The starting design is a nanobody (VHH) modelled against a mostly helical surface of FAD assembly factor SdhE from a Rhodospirillaceae bacterium. All structures and binding effects here are computed, and none is measured in a lab.

Target: MDDRRKRILYRANHRGMTETDRLLGGFADAHLDAMTGPELDEFELLLDQGDNELLSWILADAPDNPDFAGNLVLKRIIAFKNNL

Starting nanobody: QVQLQESGGGLVQAGGSLRLSCAASGTIGSILFMGWYRQAPGKERELVAGILGDGSTRYADSVKGRFTISRDNAKNTVYLQMNSLKPEDTAVYYCAVVLLDPDDDSKLRMYWGQGTQVTVSS

Modelled complex:
Amino acid sequence: MDDRRKRILYRANHRGMTETDRLLGGFADAHLDAMTGPELDEFELLLDQGDNELLSWILADAPDNPDFAGNLVLKRIIAFKNNL
Amino acid sequence: QVQLQESGGGLVQAGGSLRLSCAASGTIGSILFMGWYRQAPGKERELVAGILGDGSTRYADSVKGRFTISRDNAKNTVYLQMNSLKPEDTAVYYCAVVLLDPDDDSKLRMYWGQGTQVTVSS
């Protein structure tokens, strides 16, 4: 695993809030190895956001910030949450 | 295993009130989220209201000031008090619970109720 992916995996699993740790960390554990460079770019943008905003978007099935309406990784995290 | 029992739906006139409840039972790990989603015919499912493990709440903009979510931790039950109901609130309301797997707390589980119909007549 390269250093960029190691950093993303760490950040996804160490948010400091259990809900986002498990959602983002669980998603990263399952999907990070297969992500392309552009997908890693989009994931890093999400990881820069605060936990309350991310959790609000994921629970609502949509971002309330238009800058993230086209973020495909966010759509994948939402789908990940919605699968049992 | 976790079971969700929903109740409180029905038919009500515009301006009326309903109270939904959802009780979680079974082998329950730590509950991270309990809440209500709704889906009207021809529309996508949307979050209505939720309570996180720390007690903080979330509401859809369309229901703020009219709906109140609350939780009874001793009963693992979430309630949605719906006041000033409008025809636009007509939907199937689904309880949802996200919890840590009691056998492996590194994993999440999400459970959905069967849904309860809320119909608001004009």

Numbering runs sequentially along each chain, with no antibody scheme. In the nanobody's CDR1, L32 rests on target T18 and E19, and F33 on target L59. In CDR2, L52 meets target L55 and R58 hydrogen-bonds to target N52. In CDR3, L100, L108 and the D105 backbone gather around target R22, while M110 lies against target K81 and L84.

The framework contributes too. Y37 hydrogen-bonds to the backbone of target L59, L47 covers target L59 and A60, and R45 makes a salt bridge with target D61 and a hydrogen bond to target N82.

## Mutant 1: L108Y

Binder L108 sits against target R22 and L23. With tyrosine there, the mutant scores far below the start and is dropped. No reliable bound arrangement emerges, perhaps because a long, rigid ring cannot fit the space that leucine occupies.

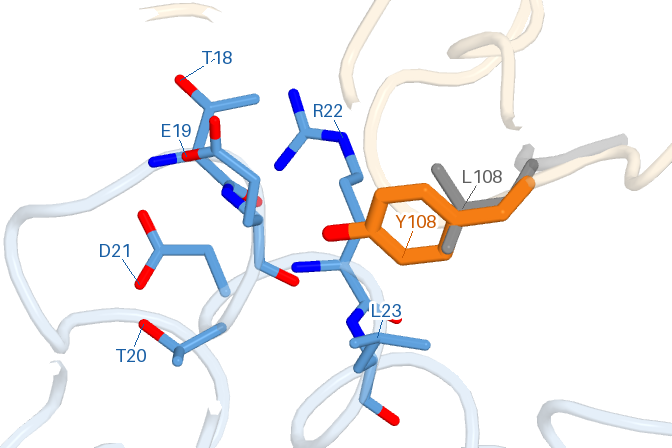
L108Y laid onto the earlier pose near target R22 and L23, with the old side chain gray, the new one orange and target residues blue. The close-ups each come from a single predicted structure, whose polar contacts are dashed; some don't hold up in repeat predictions, and the text doesn't count them.

## Mutant 2: F33L

This replacement removes the CDR1 ring that touches target L59. The prediction is essentially unchanged, so F33 stays. Leucine keeps the L59 contact and also reaches target E19 and L55, which suggests that a nonpolar side chain can serve here without being aromatic.

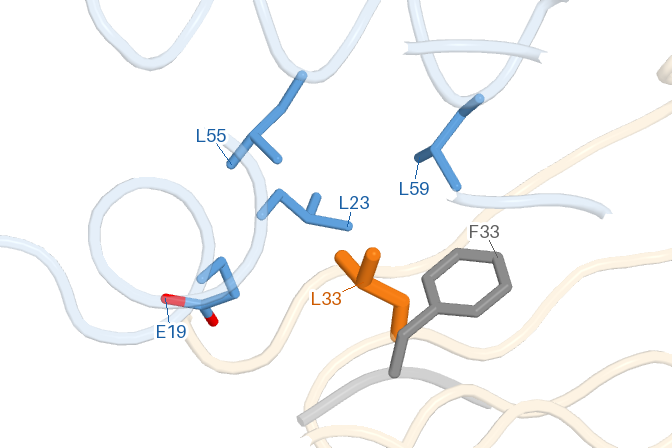
F33L with target E19, L23, L55 and L59.

## Mutant 3: G53A+L100Y+L108V

G53 in CDR2 grazes target E19, while L100 and L108 both lean on target R22. Replacing all three is computed to be strongly unfavorable, and the starting design stands. The mutant has no dependable pose. Disturbed packing around R22 is a plausible cause, though the replacements cannot be judged separately here.

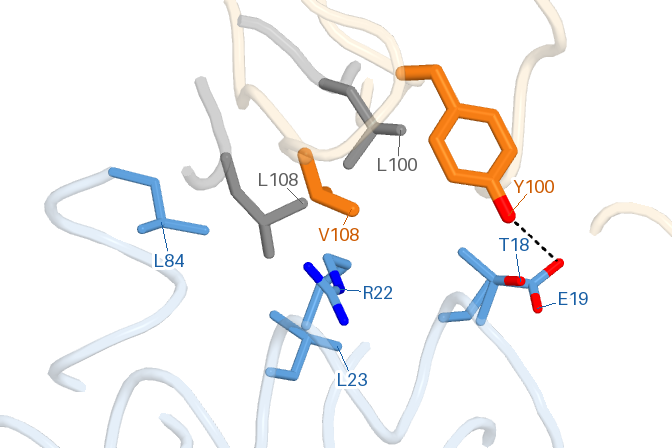
L108V and L100Y near target R22, L23 and L84.

## Mutant 4: L32Q+G53L+L100D

Polar side chains replace L32, on target T18 and E19, and L100, on target R22, while G53 grows beside E19. The mutant comes out far behind in the prediction and is discarded. Its placement is uncertain. Aspartate can pair with arginine in principle, but lost nonpolar contact or crowding at position 53 may outweigh that.

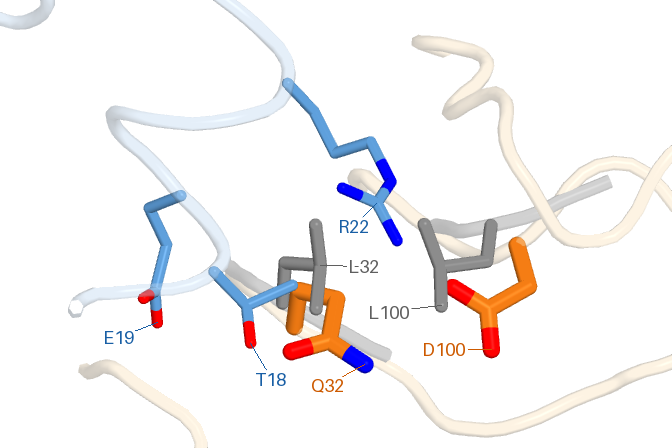
L32Q and L100D laid onto the earlier pose, with target T18, E19 and R22.

## Mutant 5: G53R

G53, at the edge of target E19, now changes alone to arginine. This is predicted to improve binding, and G53R joins the best design so far. R53 only brushes target T18 and E19, so direct contacts explain little. A positive charge near the acidic E19 may help, although no salt bridge appears.

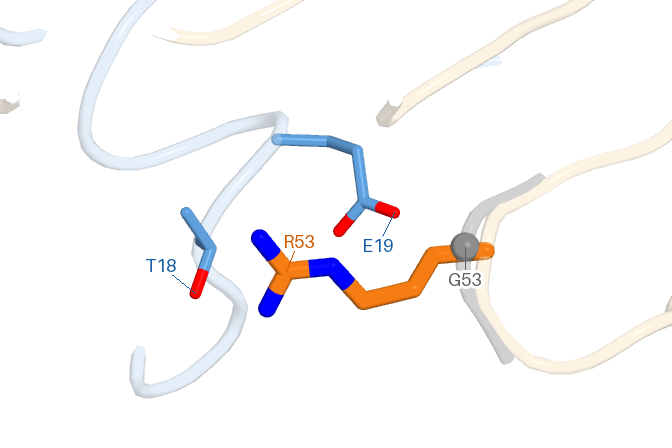
G53R beside target T18 and E19.

## Mutant 6: L32H+L52F+S106W

Rings replace L32, on target T18 and E19, L52, on target L55, and S106, a CDR3 residue skimming target R22. The result is greatly inferior by the score to the G53R design and is not kept. No convincing complex is predicted, possibly because the combined bulk prevents a close approach.

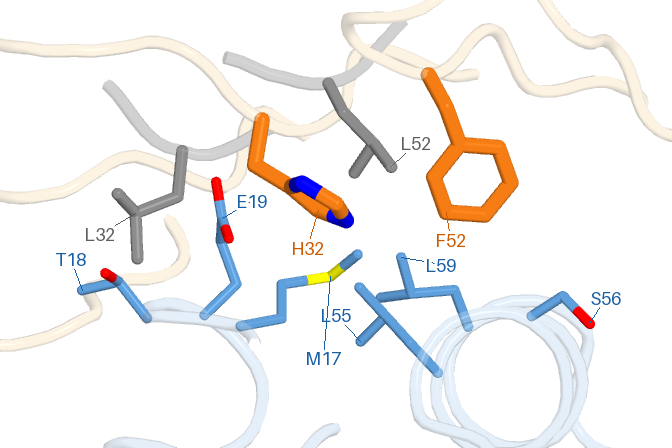
L52F and L32H near target T18, E19, L55 and L59.

## Mutant 7: R58I

In the best design so far, R58 of CDR2 has only slight contact with target N52 and S56. Isoleucine scores about level with it, and arginine is retained. I58 lightly touches target S56 and L59. Tolerance of such different chemistry suggests a peripheral position.

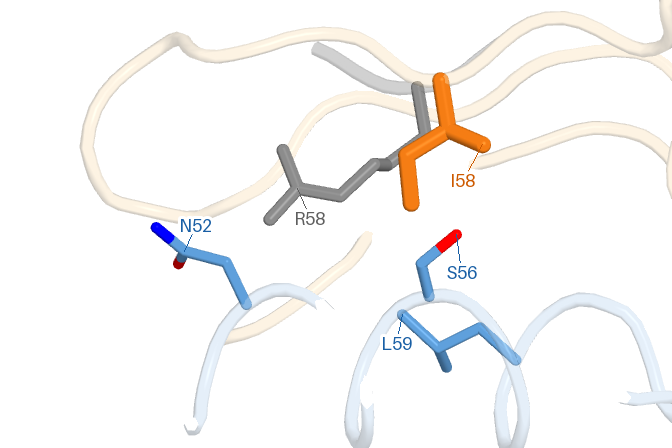
R58I with target N52, S56 and L59.

## Mutant 8: M110T

M110 in CDR3 lies against target K81 and L84. Threonine is predicted to impair binding severely, so it is rejected. The nanobody no longer has a well-defined position. A short, polar, beta-branched side chain probably cannot cover L84 and the hydrocarbon stem of K81 as methionine does.

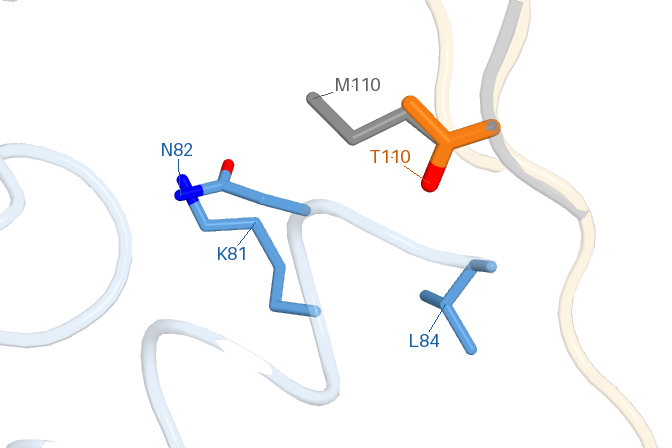
M110T laid onto the earlier pose, with target K81, N82 and L84.

## Mutant 9: L32P+F33M+L100F

In CDR1, L32 contacts target T18 and E19, and F33 contacts target L59; in CDR3, L100 now meets target T18 and R22. The mutant scores far below the best design so far and is set aside. There is no trustworthy pose to inspect. Proline could distort CDR1 by restricting its backbone, but the other replacements may matter too.

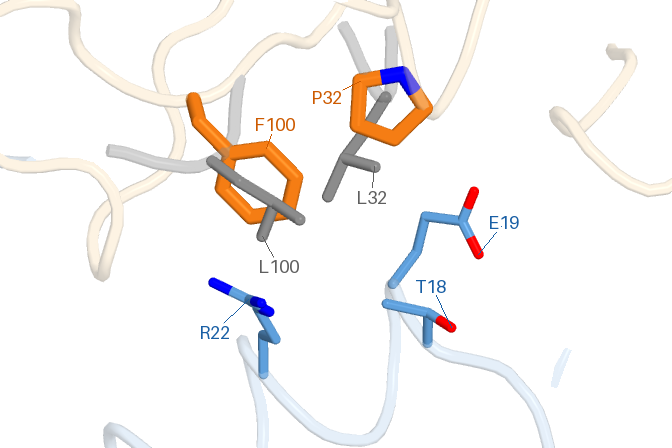
L100F and L32P with target T18, E19 and R22.

## Mutant 10: L32S+D105E+S106I

L32 shrinks beside target T18 and E19, and two CDR3 residues change: D105, whose backbone hydrogen-bonds to target R22, and S106, which grazes it. The combination is computed to be highly unfavorable and goes no further. With the bound geometry unresolved, lost CDR1 packing and a reshaped CDR3 are both possible explanations.

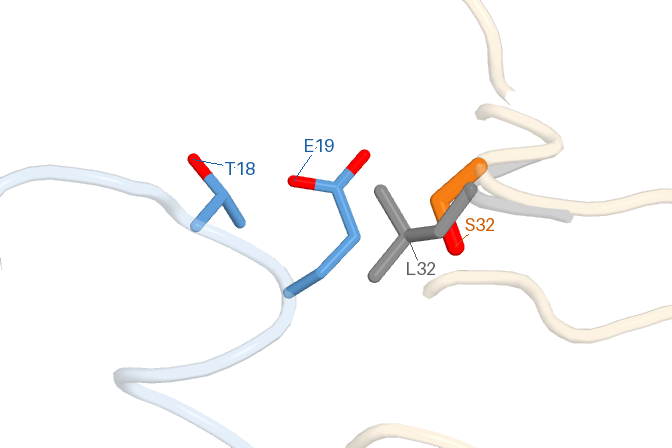
L32S laid onto the earlier pose, with target T18 and E19.

## Mutant 11: L32G+L108M+R109H

L32 gives up its side chain at target T18 and E19. L108, now against target R22, L23 and L84, changes along with its neighbor R109, which just reaches L84. This mutant falls well behind in the prediction, by a large margin, and is dropped. It has no reliable placement. Glycine may leave a gap and loosen CDR1, though its effect is not isolated.

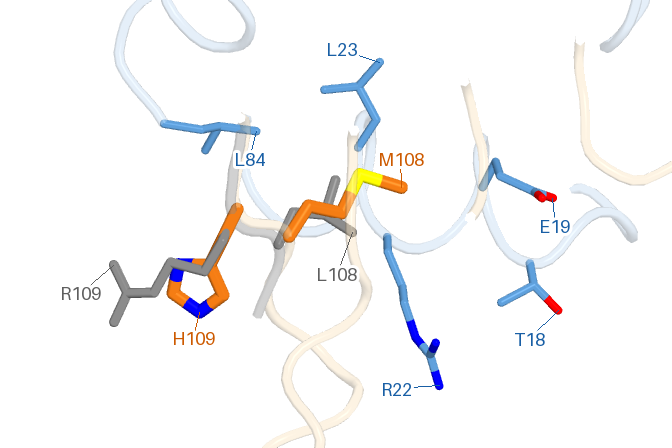
L108M and R109H near target R22, L23 and L84.

## Mutant 12: L108I

The leucine against target R22, L23 and L84 becomes its isomer. Isoleucine is inferior by the score, so L108 stays. The same target residues remain in contact, leaving no obvious loss to blame. Moving the branch closer to the backbone probably gives a poorer fit despite similar hydrophobicity.

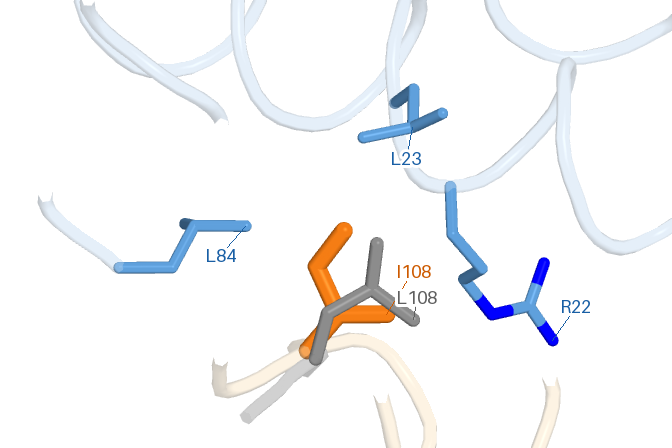
L108I with target R22, L23 and L84.

## Mutant 13: R58K+S106N+L108I

L108I returns with replacements at two light contacts, R58 near target N52 and S56, and S106 near target R22. The set is predicted to impair binding and is not adopted.

K58 settles against target S56, while N106 and I108 keep their predecessors' partners. Binder Y37 loses a hydrogen bond to target K81 that is present in the best design so far. Since L108I is unfavorable alone, it could account for the decline.

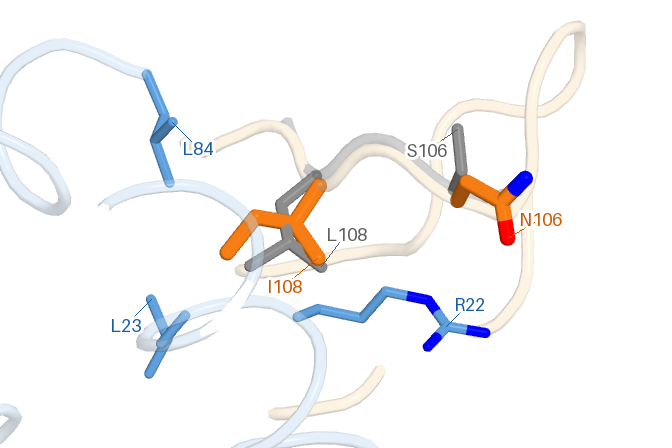
L108I and S106N with target R22, L23 and L84.

## Mutant 14: L108W

Tryptophan takes the place of L108 among target R22, L23 and L84. It scores far below leucine and is discarded. As with tyrosine, no credible pose results, which supports the idea that this site has too little room for a large aromatic ring.

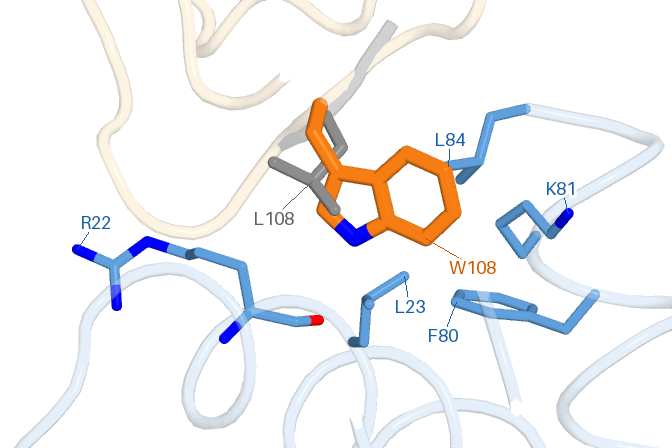
L108W laid onto the earlier pose, with target R22, L23, F80, K81 and L84.

## Mutant 15: L32F

L32, on target T18 and E19, now changes by itself. Phenylalanine is computed to be very unfavorable, and leucine remains. The complex cannot be modelled with confidence. Both residues are nonpolar, so the size or flat shape of the ring is the likelier problem.

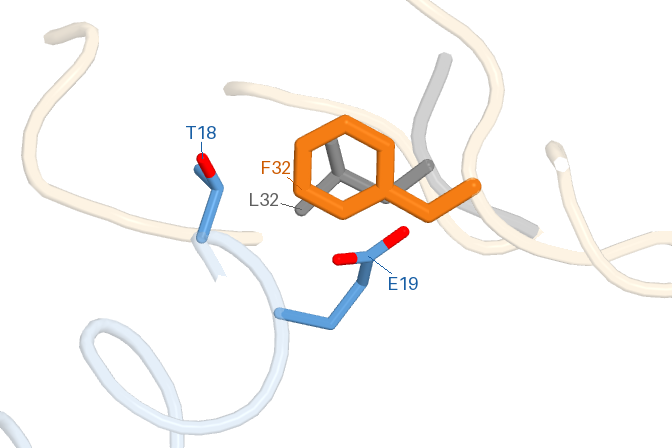
L32F beside target T18 and E19.

## Mutant 16: L52I+P102E+M110L

L52 touches target L55, M110 touches target K81 and L84, and P102 in CDR3 has no consistent partner. The mutant comes out ahead in the prediction, so all three replacements join G53R in the best design so far.

I52 now rests on target S56 and L110 on target N82, while E102 makes no stable contact. Binder L32 trades target T18 for L59, and binder L47 loses L59. Y37 gives up its bond to the L59 backbone to lie against target D61 and hydrogen-bond with it. The gain may come from this redistribution, but no single replacement can take the credit.

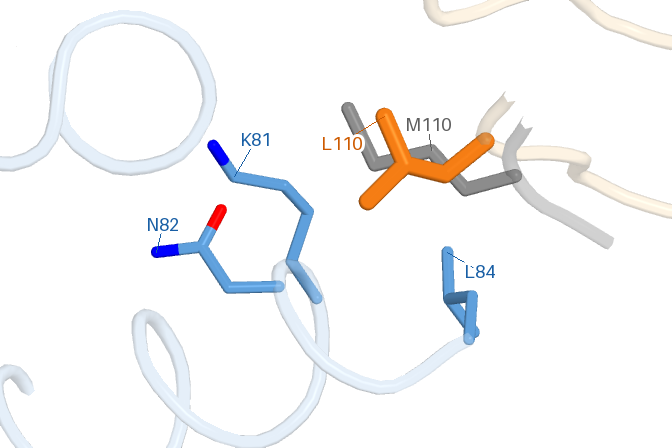
M110L with target K81, N82 and L84.

## Mutant 17: V98L

V98 in CDR3 contacts target L59, and leucine lengthens it by one carbon. This is superior by the score, and V98L is carried forward.

L98 reaches target L23, and the pose shifts. Y37 regains its hydrogen bond to the target L59 backbone, R45 bonds to target N82, and L47 returns to L59. In exchange, L32 leaves L59 and Y37 leaves D61. The longer side chain plausibly fills nonpolar space near L23 and lets the framework seat better.

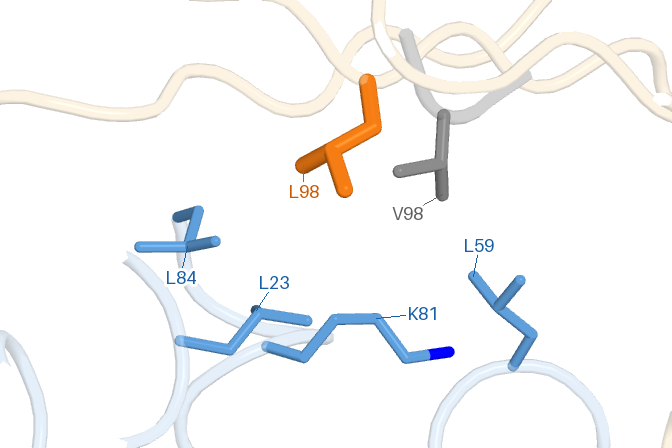
V98L with target L23, L59, K81 and L84.

## Mutant 18: L108V

L108, still against target R22, L23 and L84, is shortened to valine. The mutant scores below the best design so far and is not kept. V108 holds R22 and L84 but loses L23, and binder R45 loses its hydrogen bond to target N82. Valine seems too short, and it shares the early branching that may hamper isoleucine.

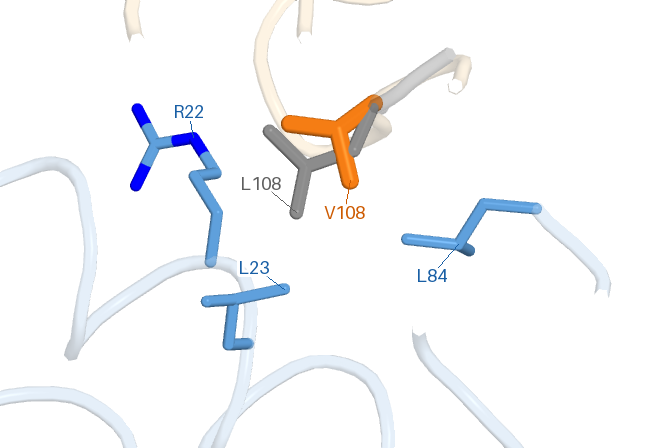
L108V with target R22, L23 and L84.

## Mutant 19: L32V

L32, which now rests on target E19, also gets a valine. This is predicted to impair binding, so leucine stays. V32 still touches E19, and binder R53 gains contact with target T18, so the contacts do not explain the drop. Taken with L32F, the result suggests a need for leucine's particular reach and shape.

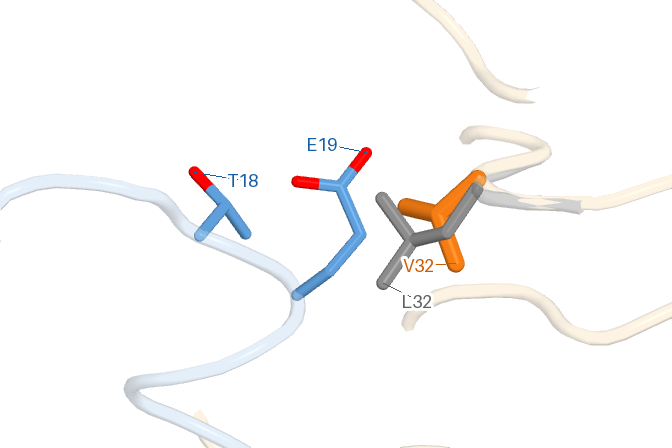
L32V beside target T18 and E19.

## What the predictions favor

The best design overall carries L52I+G53R+V98L+P102E+M110L. It scores far above the start, and its interface is predicted with confidence.

Final nanobody: QVQLQESGGGLVQAGGSLRLSCAASGTIGSILFMGWYRQAPGKERELVAGIIRDGSTRYADSVKGRFTISRDNAKNTVYLQMNSLKPEDTAVYYCAVLLLDEDDDSKLRLYWGQGTQVTVSS

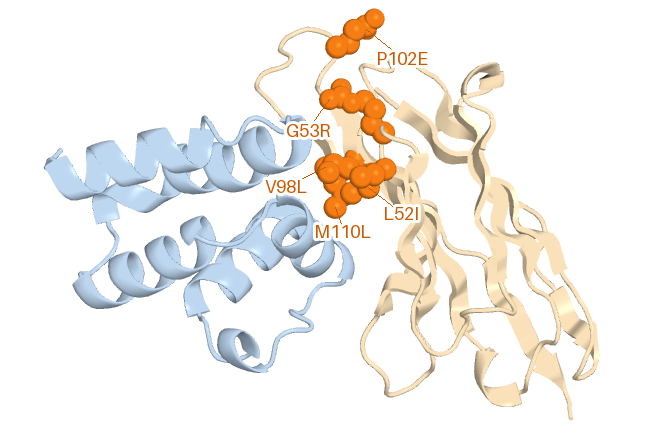
The whole final complex, with the target pale blue, the binder pale orange and the side chains that differ from the start as orange spheres.

The predictions favor closely fitted aliphatic side chains in CDR3: L98 on target L23, L100 on R22, L108 on R22, L23 and L84, and L110 on K81, N82 and L84. The evidence is clearest at 108, where leucine beats isoleucine, valine, tyrosine and tryptophan. Position 98 prefers leucine to valine, and 110 appears to need a nonpolar residue as long as leucine or methionine. In CDR1, leucine is also the preferred residue at 32, against target E19. L100 is replaced only in combinations, so its importance is less certain.

Polar contacts surround this packing. Binder Y37 bonds to the target L59 backbone, R45 to D61 and N82, and the D105 backbone to R22, though none is tested alone. Arginine is favored over glycine at binder position 53, near target E19. There is some freedom at 33, where phenylalanine or leucine covers target L59, and at 58, which tolerates isoleucine. I52 and E102 are supported only as part of a group with L110.

The changes to avoid, according to the predictions, are aromatic or beta-branched replacements at 32 and 108, and a short polar residue such as threonine at 110. Even beside the target's charged E19, R22 and K81, the modelled interface depends largely on nonpolar side chains of suitable length and shape.